Mutating a helical minibinder against PhoB

The binder covered a surface of the bacterial phosphate regulon regulator PhoB where a helix and a nearby proline-containing loop form a hydrophobic patch, bordered by acidic side chains.

Target sequence: MISQNFTIYIVEDDPDINEILEDNLWREGYRIRTFTDGLKAHDAIVKTPPDLIILDLNLPSMSGIELCKYVRANDTTAEIPIIMLTARSEEIDKIIGFEVGADDYVTKPFSPRELLARVRVHLKRSHKTAFSEFQQQHLRVNFSTHEIFVNEEAVELTPIQFKLLKHLIEAEGKAVSRQNLLDAIWGEDYFGDPRTVDVHITRLREKVDNEGKLILTVKGVGYRWNKN

Starting binder, 77 residues: DEDEEEDERIMDVLLIIVMILRQLIRRIRRRGNGPGSRRILRILEIISFVVRLAMRMVRRRRRRRRRRRRDRRDRDQ

The predicted pose of the binder on its target:
């Protein structure tokens, strides 16, 4: 479940369908606004842009195609993910041929589960920095760019050091054995001494954890990340 | 719980049915109004109304269940 309070606008002229979609998205932690009219939706998008738009093609007053084109033409809204709801798969080919600019298309009838999955994918893609950046105390890490900062100064890690840091952070405080670290980072076919991990942890600590407060040794087991 | 999970499945099915009925009604209206088309359209609209009524009843039931859980929590605080 995404806890970032993303805002999603649903533009669908059927109020009963809107309410069910809103209920499903709300349960996932999203903030929702629904619209039954394309013109009102357009005004709201321009005034207070959402993080994602779910958009039916067949709308009164302003068609979903027109709305999508207006959103794409405005620099402040051009990058908002748009998922189009369409009655037929054949319509998708025509829409793509017109270069309308939607990010995804879902044919009716669809299940709420299918729509939720597509929403998650597009929010993750469009807000990649929010999902790939980690900060705790003096350490800031961008897992996408491999940029690491300690007290706002750039630090270079070896590929092994970066993989160790990432694996420990992703374990979220669970102790990871030396053998598991060896397997995950050097590969399951590597038959070296698990204490090789100790050498690389020591060097990693020197670069990002010189006070020993982030990477904790668990005697007889291995290492863990201090989530505090 | 099992009652909330069952209601969720029911709502998913009802949503699919509503979308199908809505598409069918729209298709019949576009093709014009023969004598048989008006009768079929009326029947489909009645079915759609009944399905939507069922959706609203399930939503009310789910809301009442949520209120009872919240009220129970507030008393236990």

The binder's first helix laid L15 on target I17, I20 and P112, and M19 on target K108, P109 and F110. Its second helix offered arginines to target D14, D16, E19 and D23. All structures and outcomes here came from prediction, and none was measured in an experiment. Each variant was made from, and compared with, the best binder so far, called the parent sequence.

The first variant was D12S+I16K+Q23D, in the first helix. D12 had rested on target P112 and I16 on target P109, while Q23 grazed target A87, K108 and P109. Computed binding went up, and all three mutations were kept. K16 spread over target P109, F110 and S111, S12 and D23 made only glancing contacts, and binder R22 gained a salt bridge to target D56. The lysine's reach may have helped, though it was not tested alone.

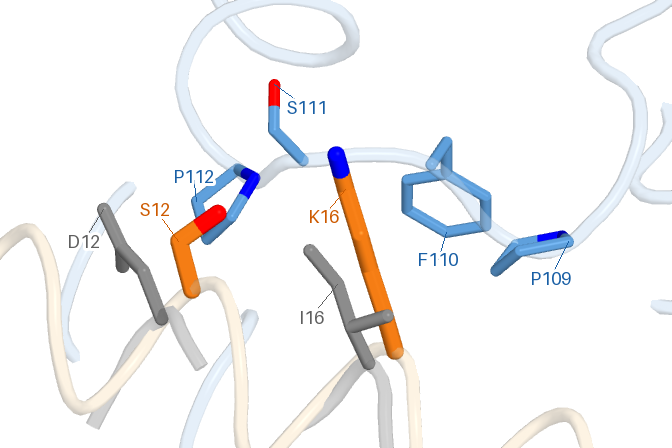
I16K and D12S beside target P109 to P112, with old side chains gray, new ones orange and target residues blue. In every panel, a dashed line is a polar contact in that particular model; the text counts only contacts that most of the models share.

S12Y+L15S changed a serine that brushed target S111 and P112, and the leucine seated on target I17, I20 and P112. The pair was predicted to be severely damaging and was discarded. The binder could not be placed reliably. Lost hydrophobic packing or crowding by tyrosine could have been responsible.

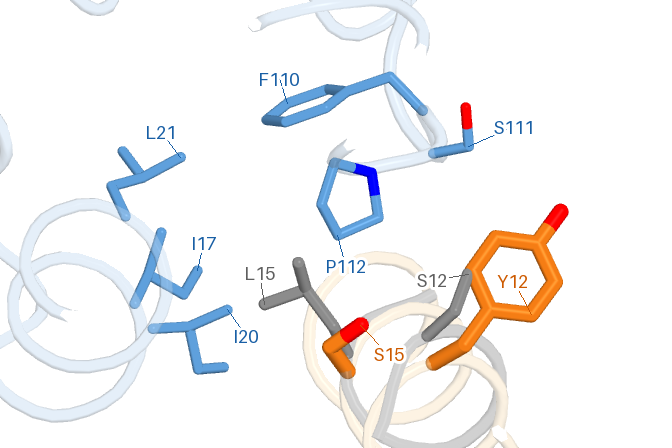
L15S and S12Y near target I17, I20, S111 and P112.

L15K replaced that same leucine on its own. Computed binding fell sharply, and the parent sequence stood. No dependable complex emerged, probably because a charged amine is costly to bury among isoleucines and proline.

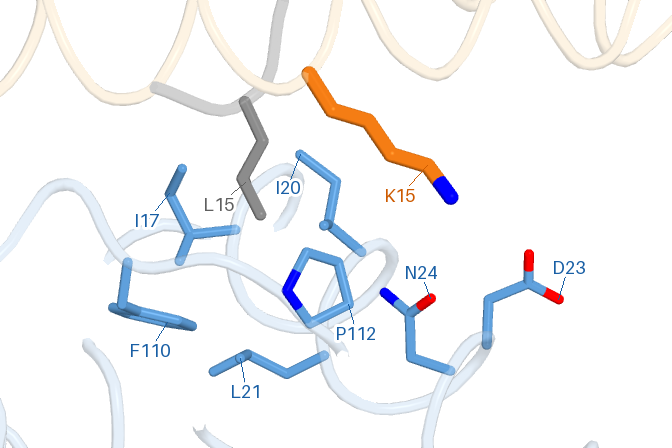
L15K with target I17, I20, F110 and P112.

R22K altered a first-helix arginine that formed salt bridges with target E12, D13, D14 and D56, close to target K108. It was predicted to improve binding and was carried forward. K22 still paired with target E12 and D13 and lay against D14, while binder R26 lost its bridge to target D13. A smaller cationic group may fit this acidic cluster better, but the contacts alone did not explain the gain.

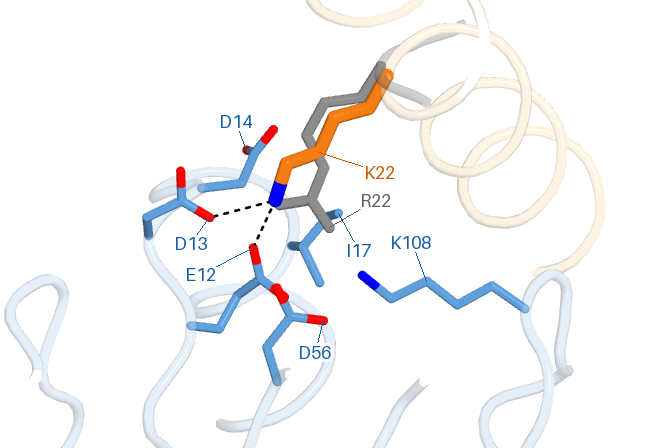
R22K among target E12, D13, D14, D56 and K108.

M11Q+R66H changed a first-helix methionine lying on target I20 and a second-helix arginine near the like-charged target R27. The combination was predicted to be advantageous and entered the parent sequence. Q11 kept the contact with target I20, both Q11 and binder R62 hydrogen bonded to target N24, and H66 settled against target W26. Added hydrogen bonding and reduced repulsion were both plausible causes.

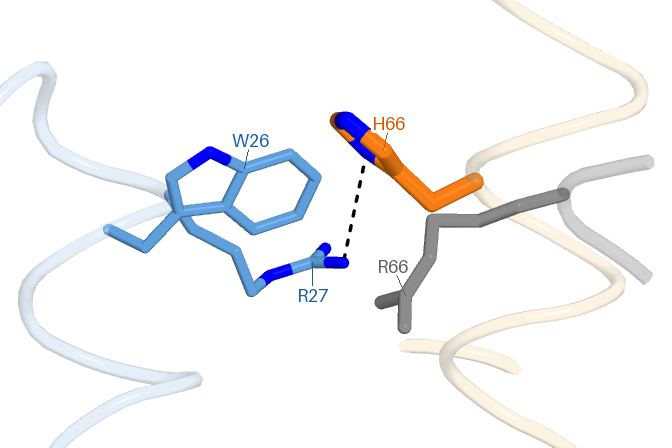
R66H beside target W26 and R27.

In K16Q+R62I+H66Y, the lysine had covered target P109 to S111, the arginine had bonded to target N24, and the histidine had touched target W26. Computed binding was essentially unchanged, so the parent sequence stayed. The contacts of the first two positions with target S111 and N24 disappeared, while Y66 reached both W26 and R27 of the target. Losses and gains may have cancelled.

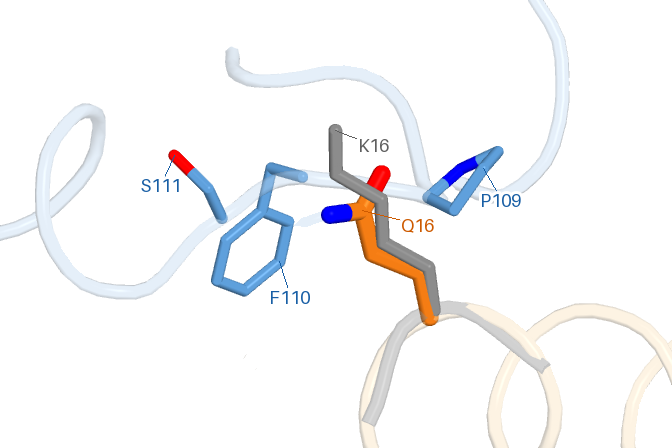
K16Q with target P109, F110 and S111.

L15K+M19L combined a change at the central leucine with one at the methionine spanning target I17, K108, P109 and F110. It was predicted to impair binding greatly and was dropped. The binder's position was uncertain. Since L15K alone had done similar harm, little could be learned about M19L.

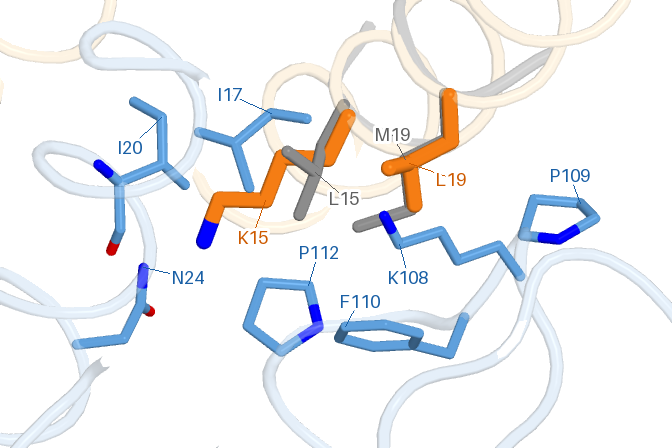
L15K and M19L overlaid on the parent's pose, near target I17, I20, P109 and F110.

E4Q+Q11D+R59Q changed the salt-bridge partner of target R27, the glutamine on target I20 and N24, and a second-helix arginine that lay on target I20 and paired with target E19 and D23. Computed binding went down, and none was kept. D11 preserved the glutamine's contacts and bridged to target R27, but Q4 disengaged and Q59 touched only target E19. Losing charge pairing along the acidic helix was a likely cost.

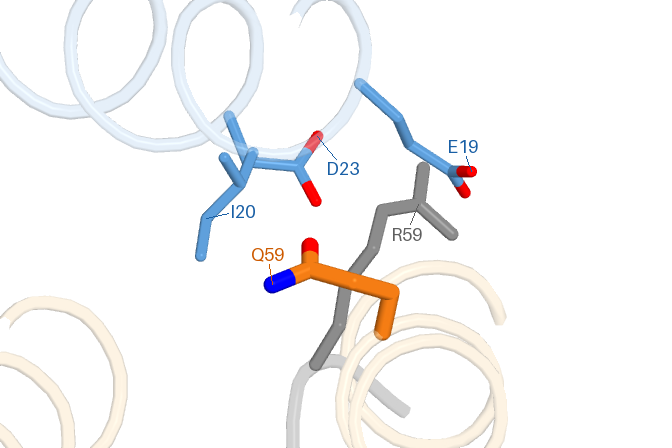
R59Q facing target E19, I20 and D23.

R63Y replaced a second-helix arginine paired with target D23. The mutation was predicted to be tolerated, without benefit, and was not adopted. The tyrosine leaned on target W26, apparently trading a salt bridge for aromatic packing of similar value.

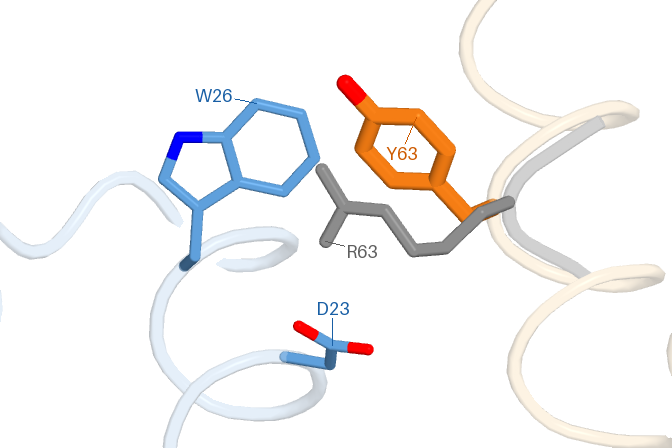
R63Y with target D23 and W26.

E8L+Q11L put leucines where the first helix had a salt bridge to target R113 and a hydrogen bond to target N24. This was predicted to impair binding and was set aside. L11 still lay on target I20 but could not hydrogen bond, and L8 only skimmed target R27. Binder R62 and H66 also let go of target N24 and W26, suggesting that this edge prefers polar partners.

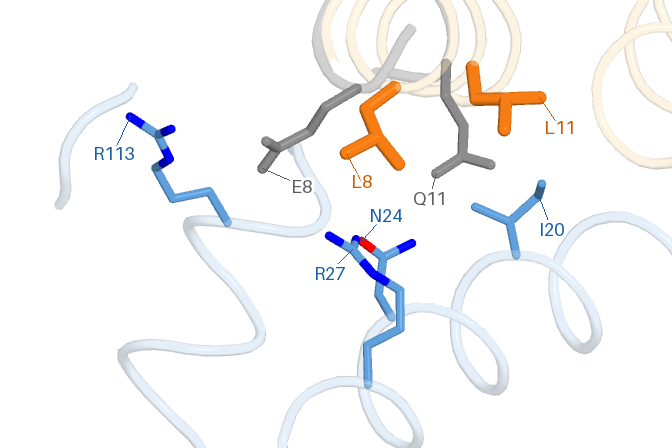
Q11L and E8L near target I20, N24, R27 and R113.

D1S+E8L+V18M changed the free N-terminal residue, the glutamate paired with target R113, and a first-helix valine on target I17. Computed binding declined, leaving the parent sequence in place. Neither S1 nor L8 held a contact, M18 shifted to target D16 and I20, and binder Q11 lost target I20 and N24. The longer methionine may have displaced the helix, although E8L was also suspect.

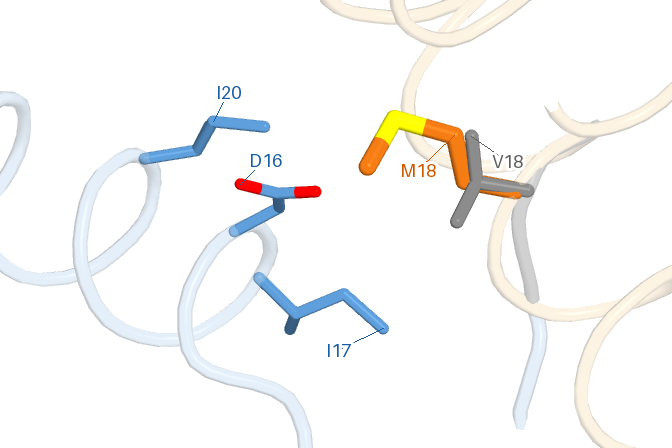
V18M beside target D16, I17 and I20.

Q11Y+R52Q+R56L replaced the glutamine on target I20 and N24, along with second-helix arginines that bridged to target D16 and, for R52, also D14. A large loss of binding was predicted, and the variant was rejected. There was no trustworthy pose to inspect, but leaving those acids unpaired or adding a bulky ring could each have contributed.

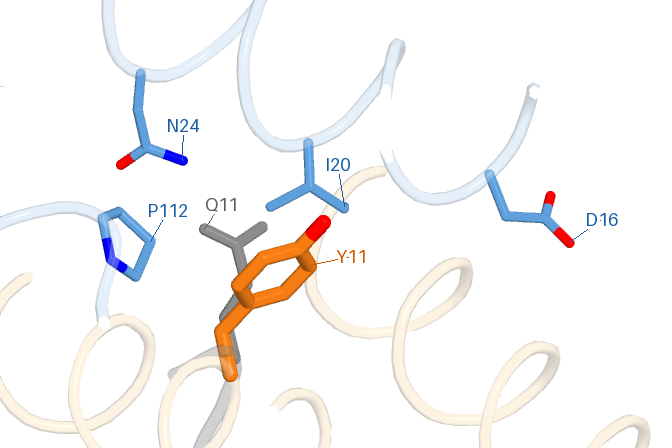
Q11Y overlaid on the parent's pose, with target D16, I20, N24 and P112.

Q11R+L15K+R59K altered three residues that all touched target I20, with R59 also bridging to target E19 and D23. Computed binding dropped steeply, and nothing was retained. The binder again had no well-defined position, which L15K alone could account for.

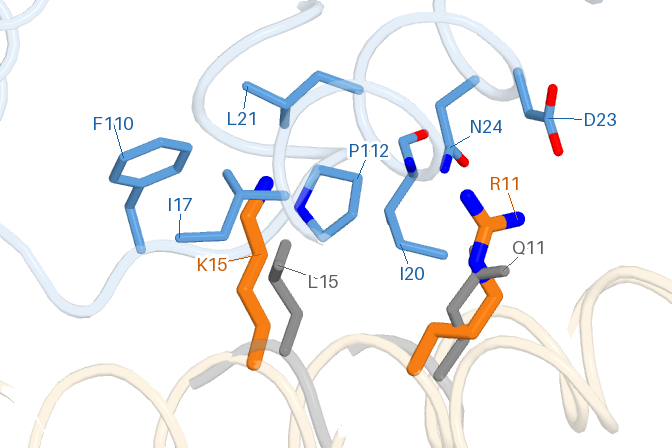
L15K and Q11R overlaid on the parent's pose, near target I17, I20, N24 and P112.

Q11E+H66W changed the partners of target N24 and W26. It was predicted to be neutral, and the parent sequence remained. E11 reproduced the glutamine's contacts, while W66 extended over target D23, W26 and R27. Extra contact at this rim seemed to be worth little.

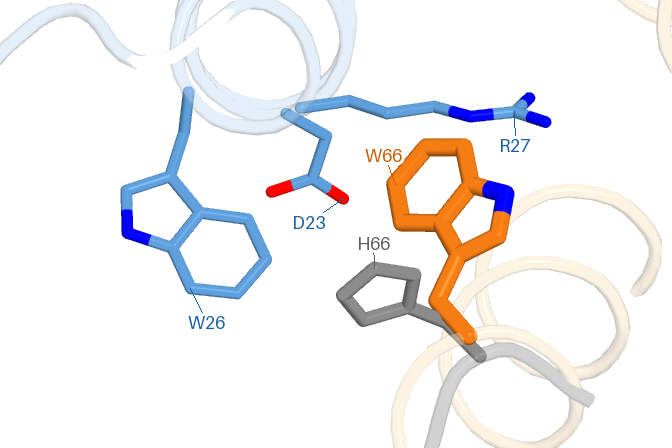
H66W with target D23, W26 and R27.

L15H+I20T+R63K changed the central leucine, a binder isoleucine on target P109, and the arginine paired with target D23. The set was predicted to be highly damaging and was not kept. H15 touched target I17, I20 and L21 but no longer P112, T20 and K63 scarcely reached their partners, and binder Q11 lost its hydrogen bond. A polar ring in the hydrophobic patch was the likeliest cause, consistent with the serine and lysine variants.

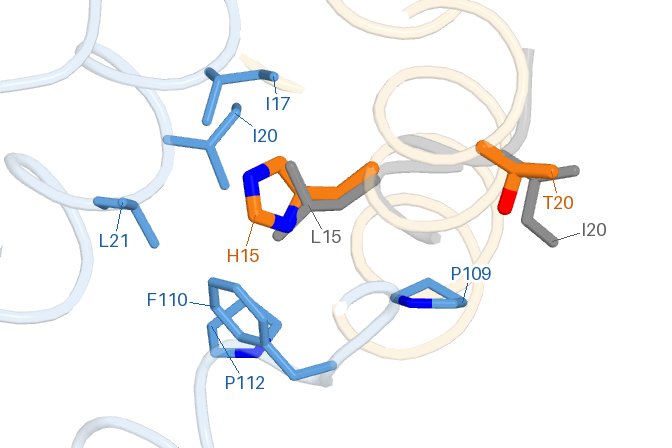
L15H and I20T against target I17, I20, L21, P109 and P112.

In E8D+I20R+R52M, the old residues had respectively paired with target R113, rested on target P109, and bridged to target D14 and D16. Computed binding went down, so the parent sequence held. D8 and R20 kept their partners, whereas M52 lay on target D16 and I20 without salt bridges. Binder Q11 lost its contacts and L15 lost target I17, perhaps because removing the charged anchor let the binder shift.

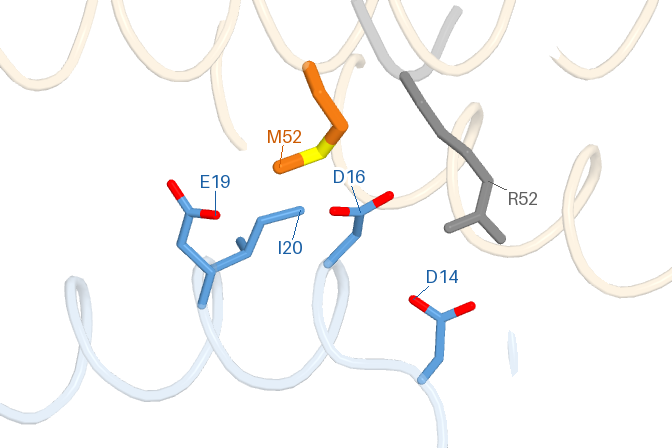
R52M near target D14, D16, E19 and I20.

The best design carried M11Q+D12S+I16K+R22K+Q23D+R66H. Its predicted binding was far better than that of the starting binder, and its interface was modelled with confidence.

Final sequence: DEDEEEDERIQSVLLKIVMILKDLIRRIRRRGNGPGSRRILRILEIISFVVRLAMRMVRRRRRRRHRRRRDRRDRDQ

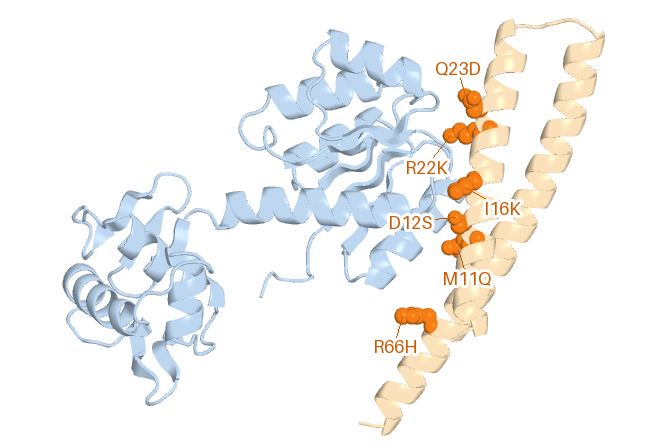
The whole final complex, with the target pale blue, the binder pale orange and side chains that differ from the start as orange spheres.

The predictions favored a hydrophobic center, above all binder L15 on target I17, I20 and P112, flanked by binder V18, M19 and I20. Around it they favored cations facing the target's acids: lysine at binder position 22 for target E12 and D13, and arginines at 52, 56 and 59 for target D14, D16, E19 and D23, although those arginines were changed only alongside other mutations. Glutamine or glutamate at binder position 11 suited target N24, an acid at 8 paired with target R113, and lysine at 16 covered the target's P109 loop. Binder positions 62, 63 and 66 were permissive. The changes to avoid were polar or charged residues at position 15 and, less certainly, neutralizing the arginines at 52, 56 and 59 or making positions 8 and 11 hydrophobic.